# Recognition of the copper chaperone PCu(A)C by a helical minibinder

The starting design was an 89-residue minibinder that set three helices against the bacterial copper chaperone PCu(A)C.

Target sequence: MRAFYPLIALAAPLALAACGDPAPTYIDQAWVRLSPNKDMPSSGYFVAHGGDADTALRGVLTDYALKVEMHESMSEGGKMTMKPLDSVPIPAKSKVAFAPGGKHLMLWGVNDTAIGRGKMTLTFLLANGDRLLVDAVIQKPGAAARAAESAEHEAH

Starting binder sequence: SPEERRDAMQDEIMEEFLRIMEELKDRPIRSQDELNEVYGSGKARLGAVLEDIDRRFGVSDDERADLKRYIQVLLGPLLWALQKKLEAN

This is the structural model for those sequences.
Amino acid sequence: MRAFYPLIALAAPLALAACGDPAPTYIDQAWVRLSPNKDMPSSGYFVAHGGDADTALRGVLTDYALKVEMHESMSEGGKMTMKPLDSVPIPAKSKVAFAPGGKHLMLWGVNDTAIGRGKMTLTFLLANGDRLLVDAVIQKPGAAARAAESAEHEAH
Amino acid sequence: SPEERRDAMQDEIMEEFLRIMEELKDRPIRSQDELNEVYGSGKARLGAVLEDIDRRFGVSDDERADLKRYIQVLLGPLLWALQKKLEAN
């Protein structure tokens, strides 16, 4: 006795839409703390989120500062150092934080346009040639720091 | 308000930081050992301001963590300035 079941080949096109593009690397939580005076660099922080592929952060640029450098503060056997970073790995599916006490941006000469707007666009240069544009929120110096800056300016 | 309270506490820490930077303004740093001592002293002074704030007002665990992060932000520029002084000697 033979039983034949007709085989209906149904295409399942809906499953393919969710697997199309690899997840990108992205940057969020970007902010800048302005220095209390112009002779000191401002500090920048953010979180990098690795996508489906390994990459690296090769640099950070902006039209709103004279210079931006990546640095890391380190303590080795009680010796305090700060070193420049030329490249920061961003492994797939990882978080890499630039946070107080660790990796950070140093920014010189943040201009008055950015300060007046309370934000500045940072361009993050990835190893694969991608450029990520992210707005950083500017945290101005406190009242004490602003008063000291004004007194220094007038005394000169 | 909670924001005014946070700003007042941060301002006290910033005032001490500005005093530290003024004391260092014309001071040469001649060795790594001297750098470590001055940095450690500056860090301790900023920590002491936090402890004095806590003694006067009482800070929550979250407020203490926020003030410690604020101190870490200030310690970056301090270390940078000390390294520039060491390189100049």
């Amino acid at each position: 006795m033979r039983a034949f079941y007709p085989l209906i080949a149904l295409a399942a096109p809906l499953a393919l839409a969710a697997c199309g593009d690899p997840a990108p690397t992205y940057i969020d939580q970007a902010w800048v703390r302005l220095s209390p005076n112009k002779d000191m660099p401002s500090s920048g922080y953010f979180v990098a989120h690795g996508g489906d592929a390994d990459t690296a952060l090769r640099g950070v640029l902006t039209d709103y500062a004279l210079k931006v450098e990546m640095h890391e503060s380190m303590s080795e056997g009680g010796k305090m150092t700060m070193k420049p970073l030329d490249s920061v790995p961003i492994p797939a599916k990882s978080k890499v934080a630039f946070a107080p006490g660790g990796k950070h941006l140093m920014l010189w000469g943040v201009n008055d346009t950015a300060i007046g707007r309370g934000k500045m666009t940072l361009t993050f240069l990835l190893a694969n040639g991608d450029r990520l544009l992210v707005d950083a929120v500017i945290q101005k110096p406190g009242a004490a720091a602003r008063a000291a800056e004004s007194a220094e300016h007038e005394a000169h | 308000s909670p924001e005014e309270r946070r700003d007042a506490m941060q301002d006290e820490i910033m005032e001490e930081f500005l005093r530290i930077m003024e004391e260092l303004k014309d001071r040469p740093i001649r060795s790594q050992d001297e750098l470590n001592e001055v940095y450690g002293s500056g860090k301790a002074r900023l920590g002491a301001v936090l402890e004095d704030i806590d003694r006067r007002f009482g800070v929550s665990d979250d407020e203490r963590a926020d003030l410690k992060r604020y101190i870490q932000v200030l310690l970056g520029p301090l270390l940078w300035a000390l390294q520039k002084k060491l390189e100049a000697n």

Helix 1 lay against target P36, M40, A144 and A145. Helix 2 met the strand carrying target K79 and M80 and hydrogen-bonded to its backbone. Helix 3 rested V73 on target R33, Y45 and P100, and lodged W80 among target P41, M82, M106 and W108.

All structures and binding changes described here were computed, not measured in a laboratory. Each round made substitutions in the parent sequence, meaning the best design up to that point.

## Round 1: D11N + Y39L

Binder D11, in helix 1, grazed target G142, A143 and A144, while binder Y39, in helix 2, rested on target M80. Carrying D11N + Y39L, the binder was predicted to attach less firmly, and the pair was dropped.

N11 met target A144 and hydrogen-bonded to its backbone, and L39 still reached target M80. These contacts did not explain the decline, which may have reflected the lost charge, the lost ring, or both.

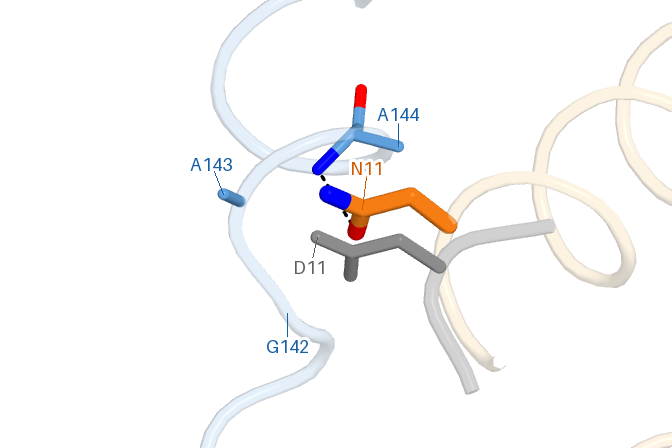
D11N beside target G142, A143 and A144, with the old side chain in gray, the new one in orange and target residues in blue. Dashes in these pictures mark polar contacts in a single prediction; only those that persist from model to model count as bonds in the text.

## Round 2: Q32F + Q83L

Binder Q32, in helix 2, touched target K79 and hydrogen-bonded to the M80 backbone. Binder Q83, in helix 3, lay against target T81 and M82 and bonded to the latter's backbone. Per the model, Q32F + Q83L probably impaired recognition severely, so the parent sequence stood.

The variant could not be placed reliably on the target. Neither hydrophobic replacement could form an amide's hydrogen bonds, a plausible cause, although their separate effects were unknown.

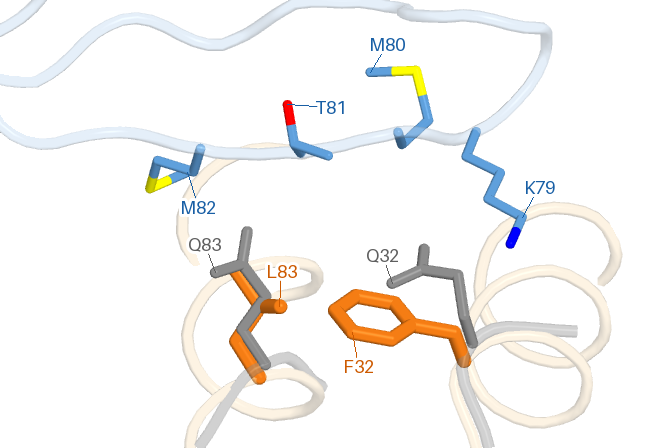
Q32F + Q83L with target K79, M80, T81 and M82.

## Round 3: L79M

Binder L79, in helix 3, sat against target M80 and M82. Modelled binding after L79M moved downward relative to the parent sequence, and leucine stayed.

The new methionine kept target M80 but lost M82, and binder N36 lost its hydrogen bond to the target G78 backbone. Branched leucine probably fitted between the two methionines better than a flexible, unbranched chain.

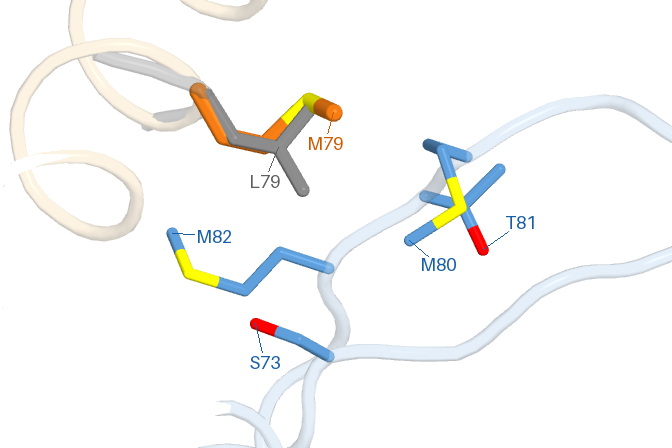
L79M with target S73, M80, T81 and M82.

## Round 4: G76D

Binder G76, in helix 3, had no side chain and only brushed target M82. When the binder was modified through G76D, its predicted affinity rose sharply, and the variant became the parent sequence.

D76 hydrogen-bonded to target Y45 and the G101 backbone and lay against target P100 and H104. Elsewhere, binder L35 reached target M80 and binder L79 reached target S73, while binder Q83 lost its packing and hydrogen bond with target M82. Aspartate apparently filled a vacant polar site, where its short carboxylate could accept hydrogen bonds. Replacing glycine may also have steadied the helix.

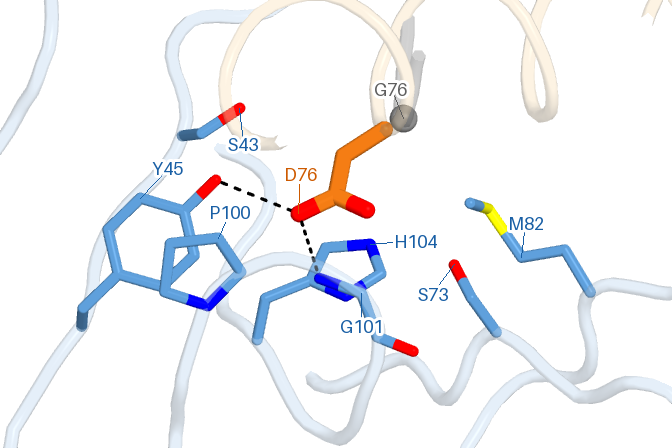
G76D with target S43, Y45, S73, M82, P100, G101 and H104.

## Round 5: E15K

Binder E15, in helix 1, made glancing contact with target A144. With E15K, computed binding came out about equal to that of the parent sequence, which was retained.

K15 settled against target A144. Tolerance of a charge reversal suggested that this position had no important electrostatic partner.

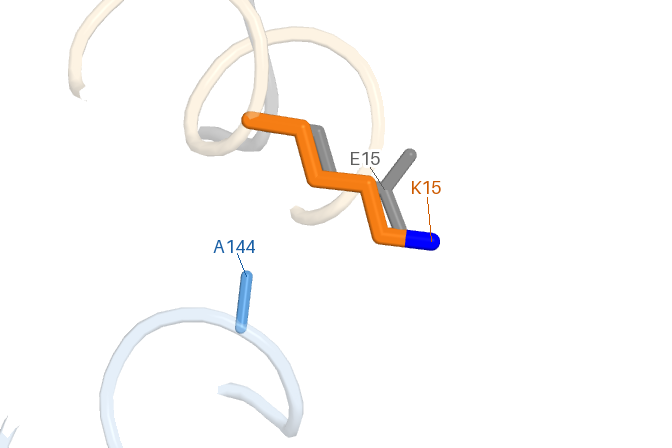
E15K beside target A144.

## Round 6: Y39F + Q72A

Binder Y39 leaned on target M80, and binder Q72, in helix 3, on the target loop at P100 and G101. According to the prediction, Y39F + Q72A made the binder no better or worse at holding the target, and neither was kept.

F39 preserved the contact with target M80, suggesting that the tyrosine hydroxyl was dispensable. A72 only skimmed target P100, and binder L79 lost contact with target T81, at no evident net cost.

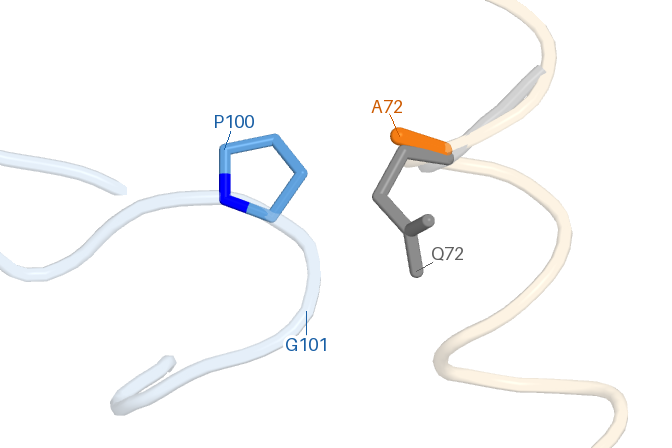
Q72A beside target P100 and G101.

## Round 7: Y39W + V73Y

Binder Y39 adjoined target M80, while binder V73, in helix 3, nestled among target W31, R33, Y45 and P100. Carrying Y39W + V73Y, the binder was expected to attach far less firmly, and both were discarded.

Each larger ring kept its predecessor's partners, so the contacts alone gave no explanation. Crowding was plausible, particularly where compact valine had sat among bulky neighbours, but either substitution could have been responsible.

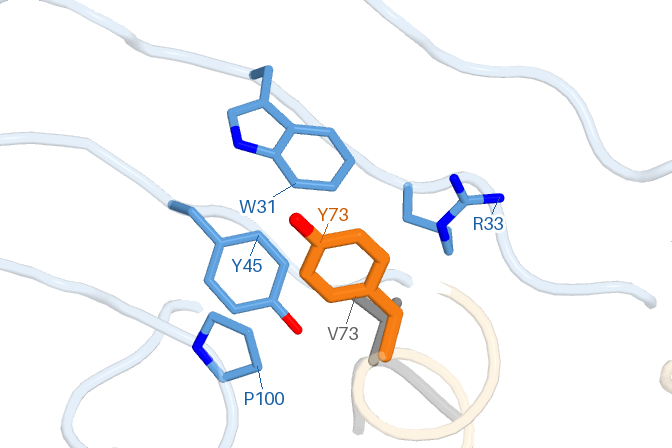
V73Y with target W31, R33, Y45 and P100.

## Round 8: Q83M

Binder Q83 now lay only loosely against target M80, T81 and M82. Per the model, Q83M probably left recognition intact, and the parent sequence was unchanged.

Methionine touched the same residues just as lightly. With its backbone hydrogen bond already gone since G76D, this position seemed to contribute little.

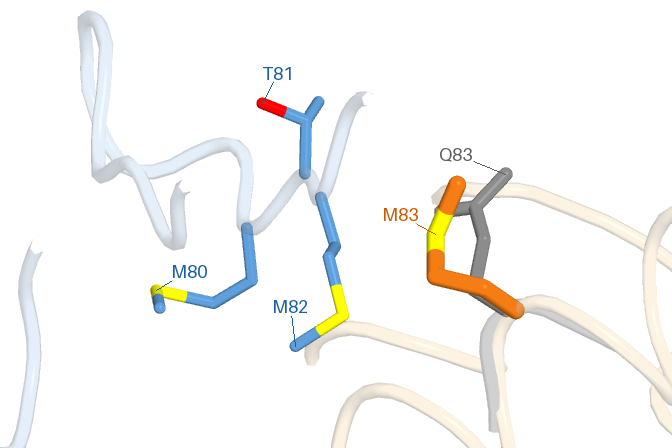
Q83M with target M80, T81 and M82.

## Round 9: D11Y + W80D

Binder D11 lay along target G142, A143 and A144, bonding to the A143 backbone. Binder W80 occupied the hydrophobic patch of target P41, M82, M106 and W108. Modelled binding after D11Y + W80D moved steeply downward, and the parent sequence stood.

Y11 shifted to target A144 and A145 without the hydrogen bond. D80 bonded to target H71 and H104 and still touched M82 and M106, but lost P41 and W108. Binder L35, P77 and L79 also shed contacts, although binder Q83 regained target M82. The new polar bonds probably could not repay the loss of a large ring and the burial of a charge, but D11Y may have shared the blame.

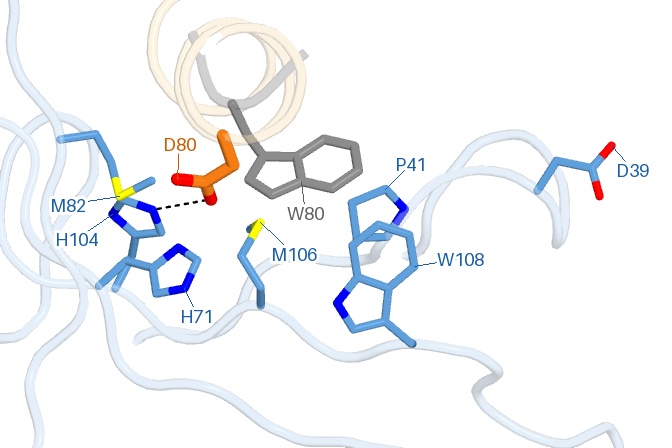
W80D with target P41, H71, M82, H104, M106 and W108.

## Round 10: A48R + F57K

Binder A48 and F57, both in helix 2, had no persistent contact with the target. When the binder was modified through A48R + F57K, its predicted affinity held steady, and the pair was not carried forward.

Neither basic side chain found a lasting partner, presumably because both lay outside the interface.

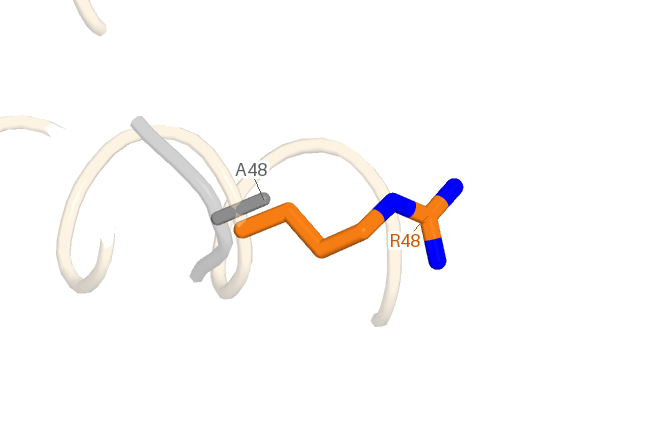
A48R, with no target residue near enough to be drawn.

## Round 11: Q72A

Binder Q72 rested on target P100 and G101. With Q72A alone, computed binding came out about level with the parent sequence, and glutamine stayed.

Alanine kept only faint contact with both residues. As round 6 had suggested, glutamine apparently touched this loop without adding much.

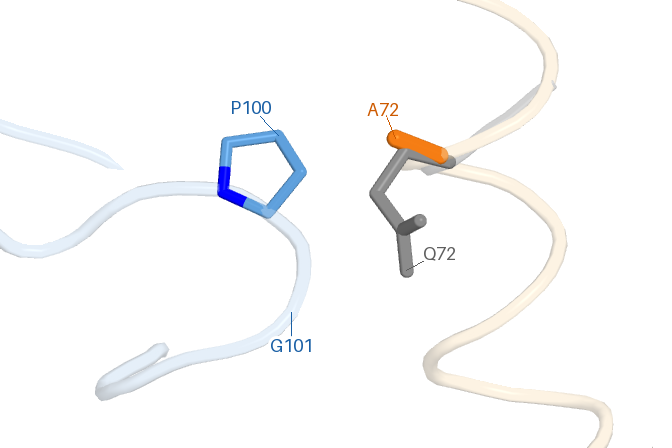
Q72A with target P100 and G101.

## Round 12: D11E + E15G

Binder D11 contacted target G142 through A144 and bonded to the A143 backbone, while binder E15 grazed target A144. According to the prediction, D11E + E15G left the binder neither better nor worse at holding the target, and the pair was set aside.

E11 lay against target G142 and A143 and bonded to the backbones of A143 and A144. G15 remained marginal, and binder L18 gained target A144 and A145. The longer acid seemed an adequate replacement, although opposing effects could have cancelled.

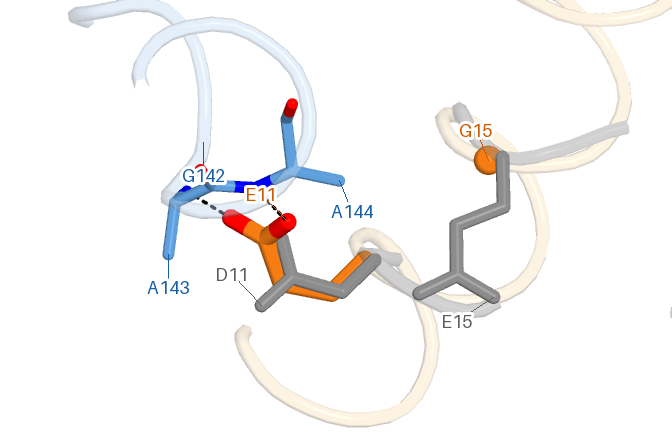
D11E + E15G with target G142, A143 and A144.

## Round 13: N36D

Binder N36, in helix 2, hydrogen-bonded to the backbones of target G78 and M80. Carrying N36D, the binder was predicted to attach with about equal firmness, and asparagine was retained.

D36 kept the bond to target M80 and lost that to G78, consistent with a side chain that accepts hydrogen bonds but cannot donate them. Binder W80 also lost target M106. A new contact between D36 and the positively charged target K79 may have compensated.

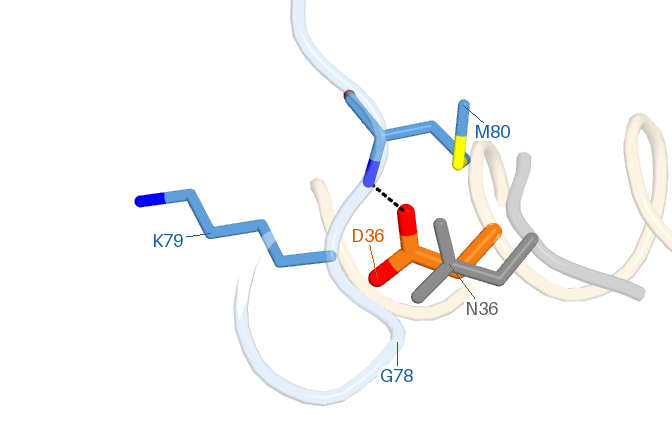
N36D with target G78, K79 and M80.

## Round 14: F17I + D76T

Binder F17, in helix 1, covered target P36 and M40. Binder D76 bonded to target Y45 and G101 and touched P100 and H104. Per the model, F17I + D76T probably impaired recognition, and the pair was rejected.

I17 had no lasting contact, and T76 kept only target H104. Binder Q72 and L79 lost contacts too, although binder Q83 recovered its bond to the target M82 backbone. Threonine apparently could not reproduce the carboxylate's hydrogen bonds, but the missing phenyl ring may also have mattered.

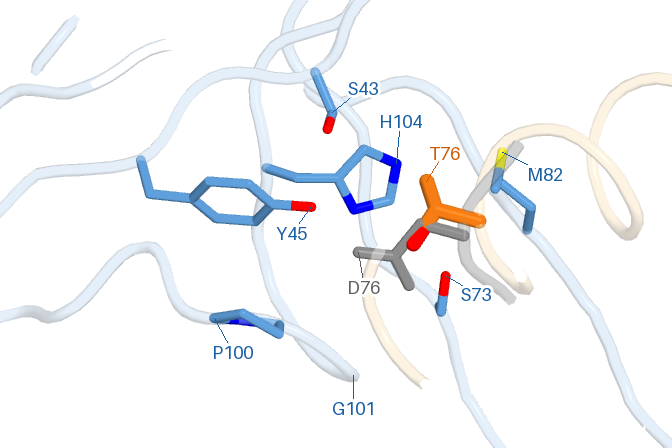
D76T with target S43, Y45, S73, M82, P100, G101 and H104.

## Round 15: R69E + P77L

In helix 3, binder R69 brushed target P100 and binder P77 touched target M40. Modelled binding after R69E + P77L moved upward, and this variant became the parent sequence.

E69 lay against target W31 and P100, L77 spanned target M40 and P41, and binder W80 gained target M40. Leucine plausibly covered the hydrophobic loop more fully while relieving the strain of a proline within a helix. Glutamate may have been better suited to the surroundings of target R33. Neither substitution was tested alone.

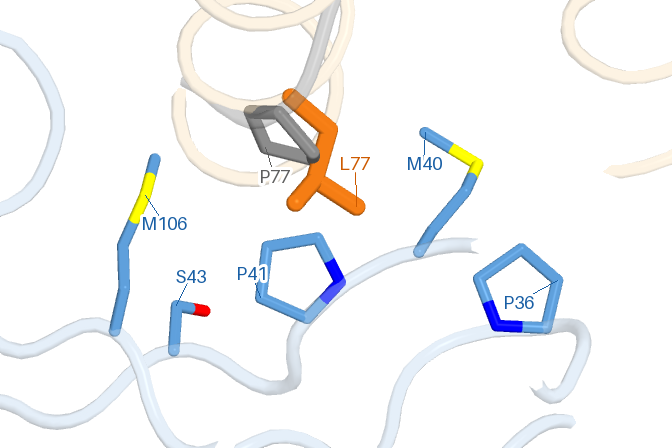
P77L with target P36, M40, P41, S43 and M106.

## Round 16: D11T + L77E

Binder D11 touched target G142 and bonded to the A143 backbone, while binder L77 covered target M40 and P41. When the binder was modified through D11T + L77E, its predicted affinity fell, and the parent sequence stood.

T11 had no persistent partner, and E77 kept target M40 but lost P41. A charge against this nonpolar loop, the missing hydrogen bond at binder position 11, or both could have explained the decline.

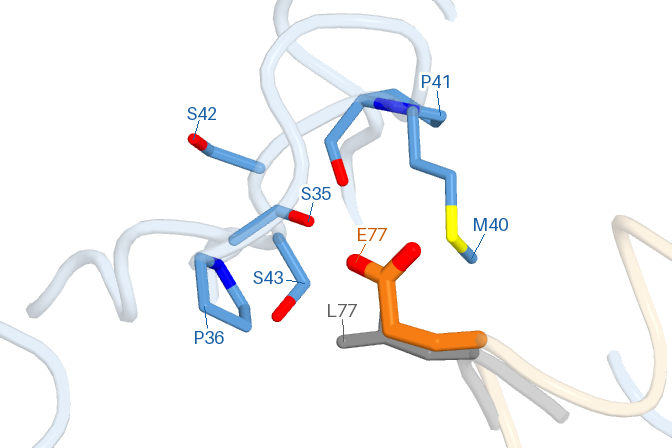
L77E with target S35, P36, M40, P41, S42 and S43.

## What the target wants from a binder

The best design carried R69E + G76D + P77L. It was predicted to bind far better than the starting design, with a confidently modelled interface.

Final binder sequence: SPEERRDAMQDEIMEEFLRIMEELKDRPIRSQDELNEVYGSGKARLGAVLEDIDRRFGVSDDERADLKEYIQVLLDLLLWALQKKLEAN

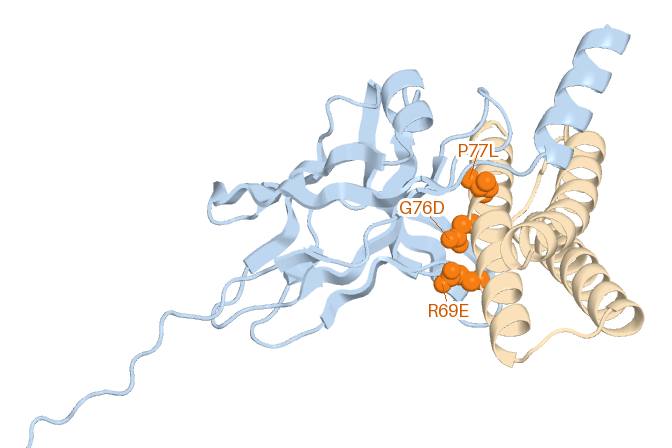
The final complex, with the target in pale blue, the binder in pale orange and side chains that differ from the start as orange spheres.

The predictions favored an interface built on helix 3, with a polar anchor among hydrophobic side chains. Aspartate at binder position 76 gave the only gain traced to a single substitution. In the final model it still bonded to the target G101 backbone, while its other partner had shifted from target Y45 to target S73. Around it, the favored binder had compact V73 against target W31, R33, Y45 and P100, branched L79 against target M80 and M82, and aromatic W80 on the patch that included target M106 and W108. Binder L77, over target M40 and P41, was favored jointly with binder E69.

The other helices supplied support. Binder Q32 and N36 offered hydrogen bonds to the target backbone around M80, and tyrosine or phenylalanine at binder position 39 covered that methionine. Binder F17 rested on target M40, and an acid at binder position 11 met the target A143 backbone. Binder positions 15, 48, 57 and 72 tolerated the changes tried, as did position 83 once D76 was present.

The predictions argued directly against methionine at binder position 79. Less certainly, because the substitutions came in pairs, they disfavored enlarging binder positions 39 and 73, making both 32 and 83 hydrophobic, giving up F17 and D76, and placing acids at 77 or 80, where the target presented largely nonpolar surface.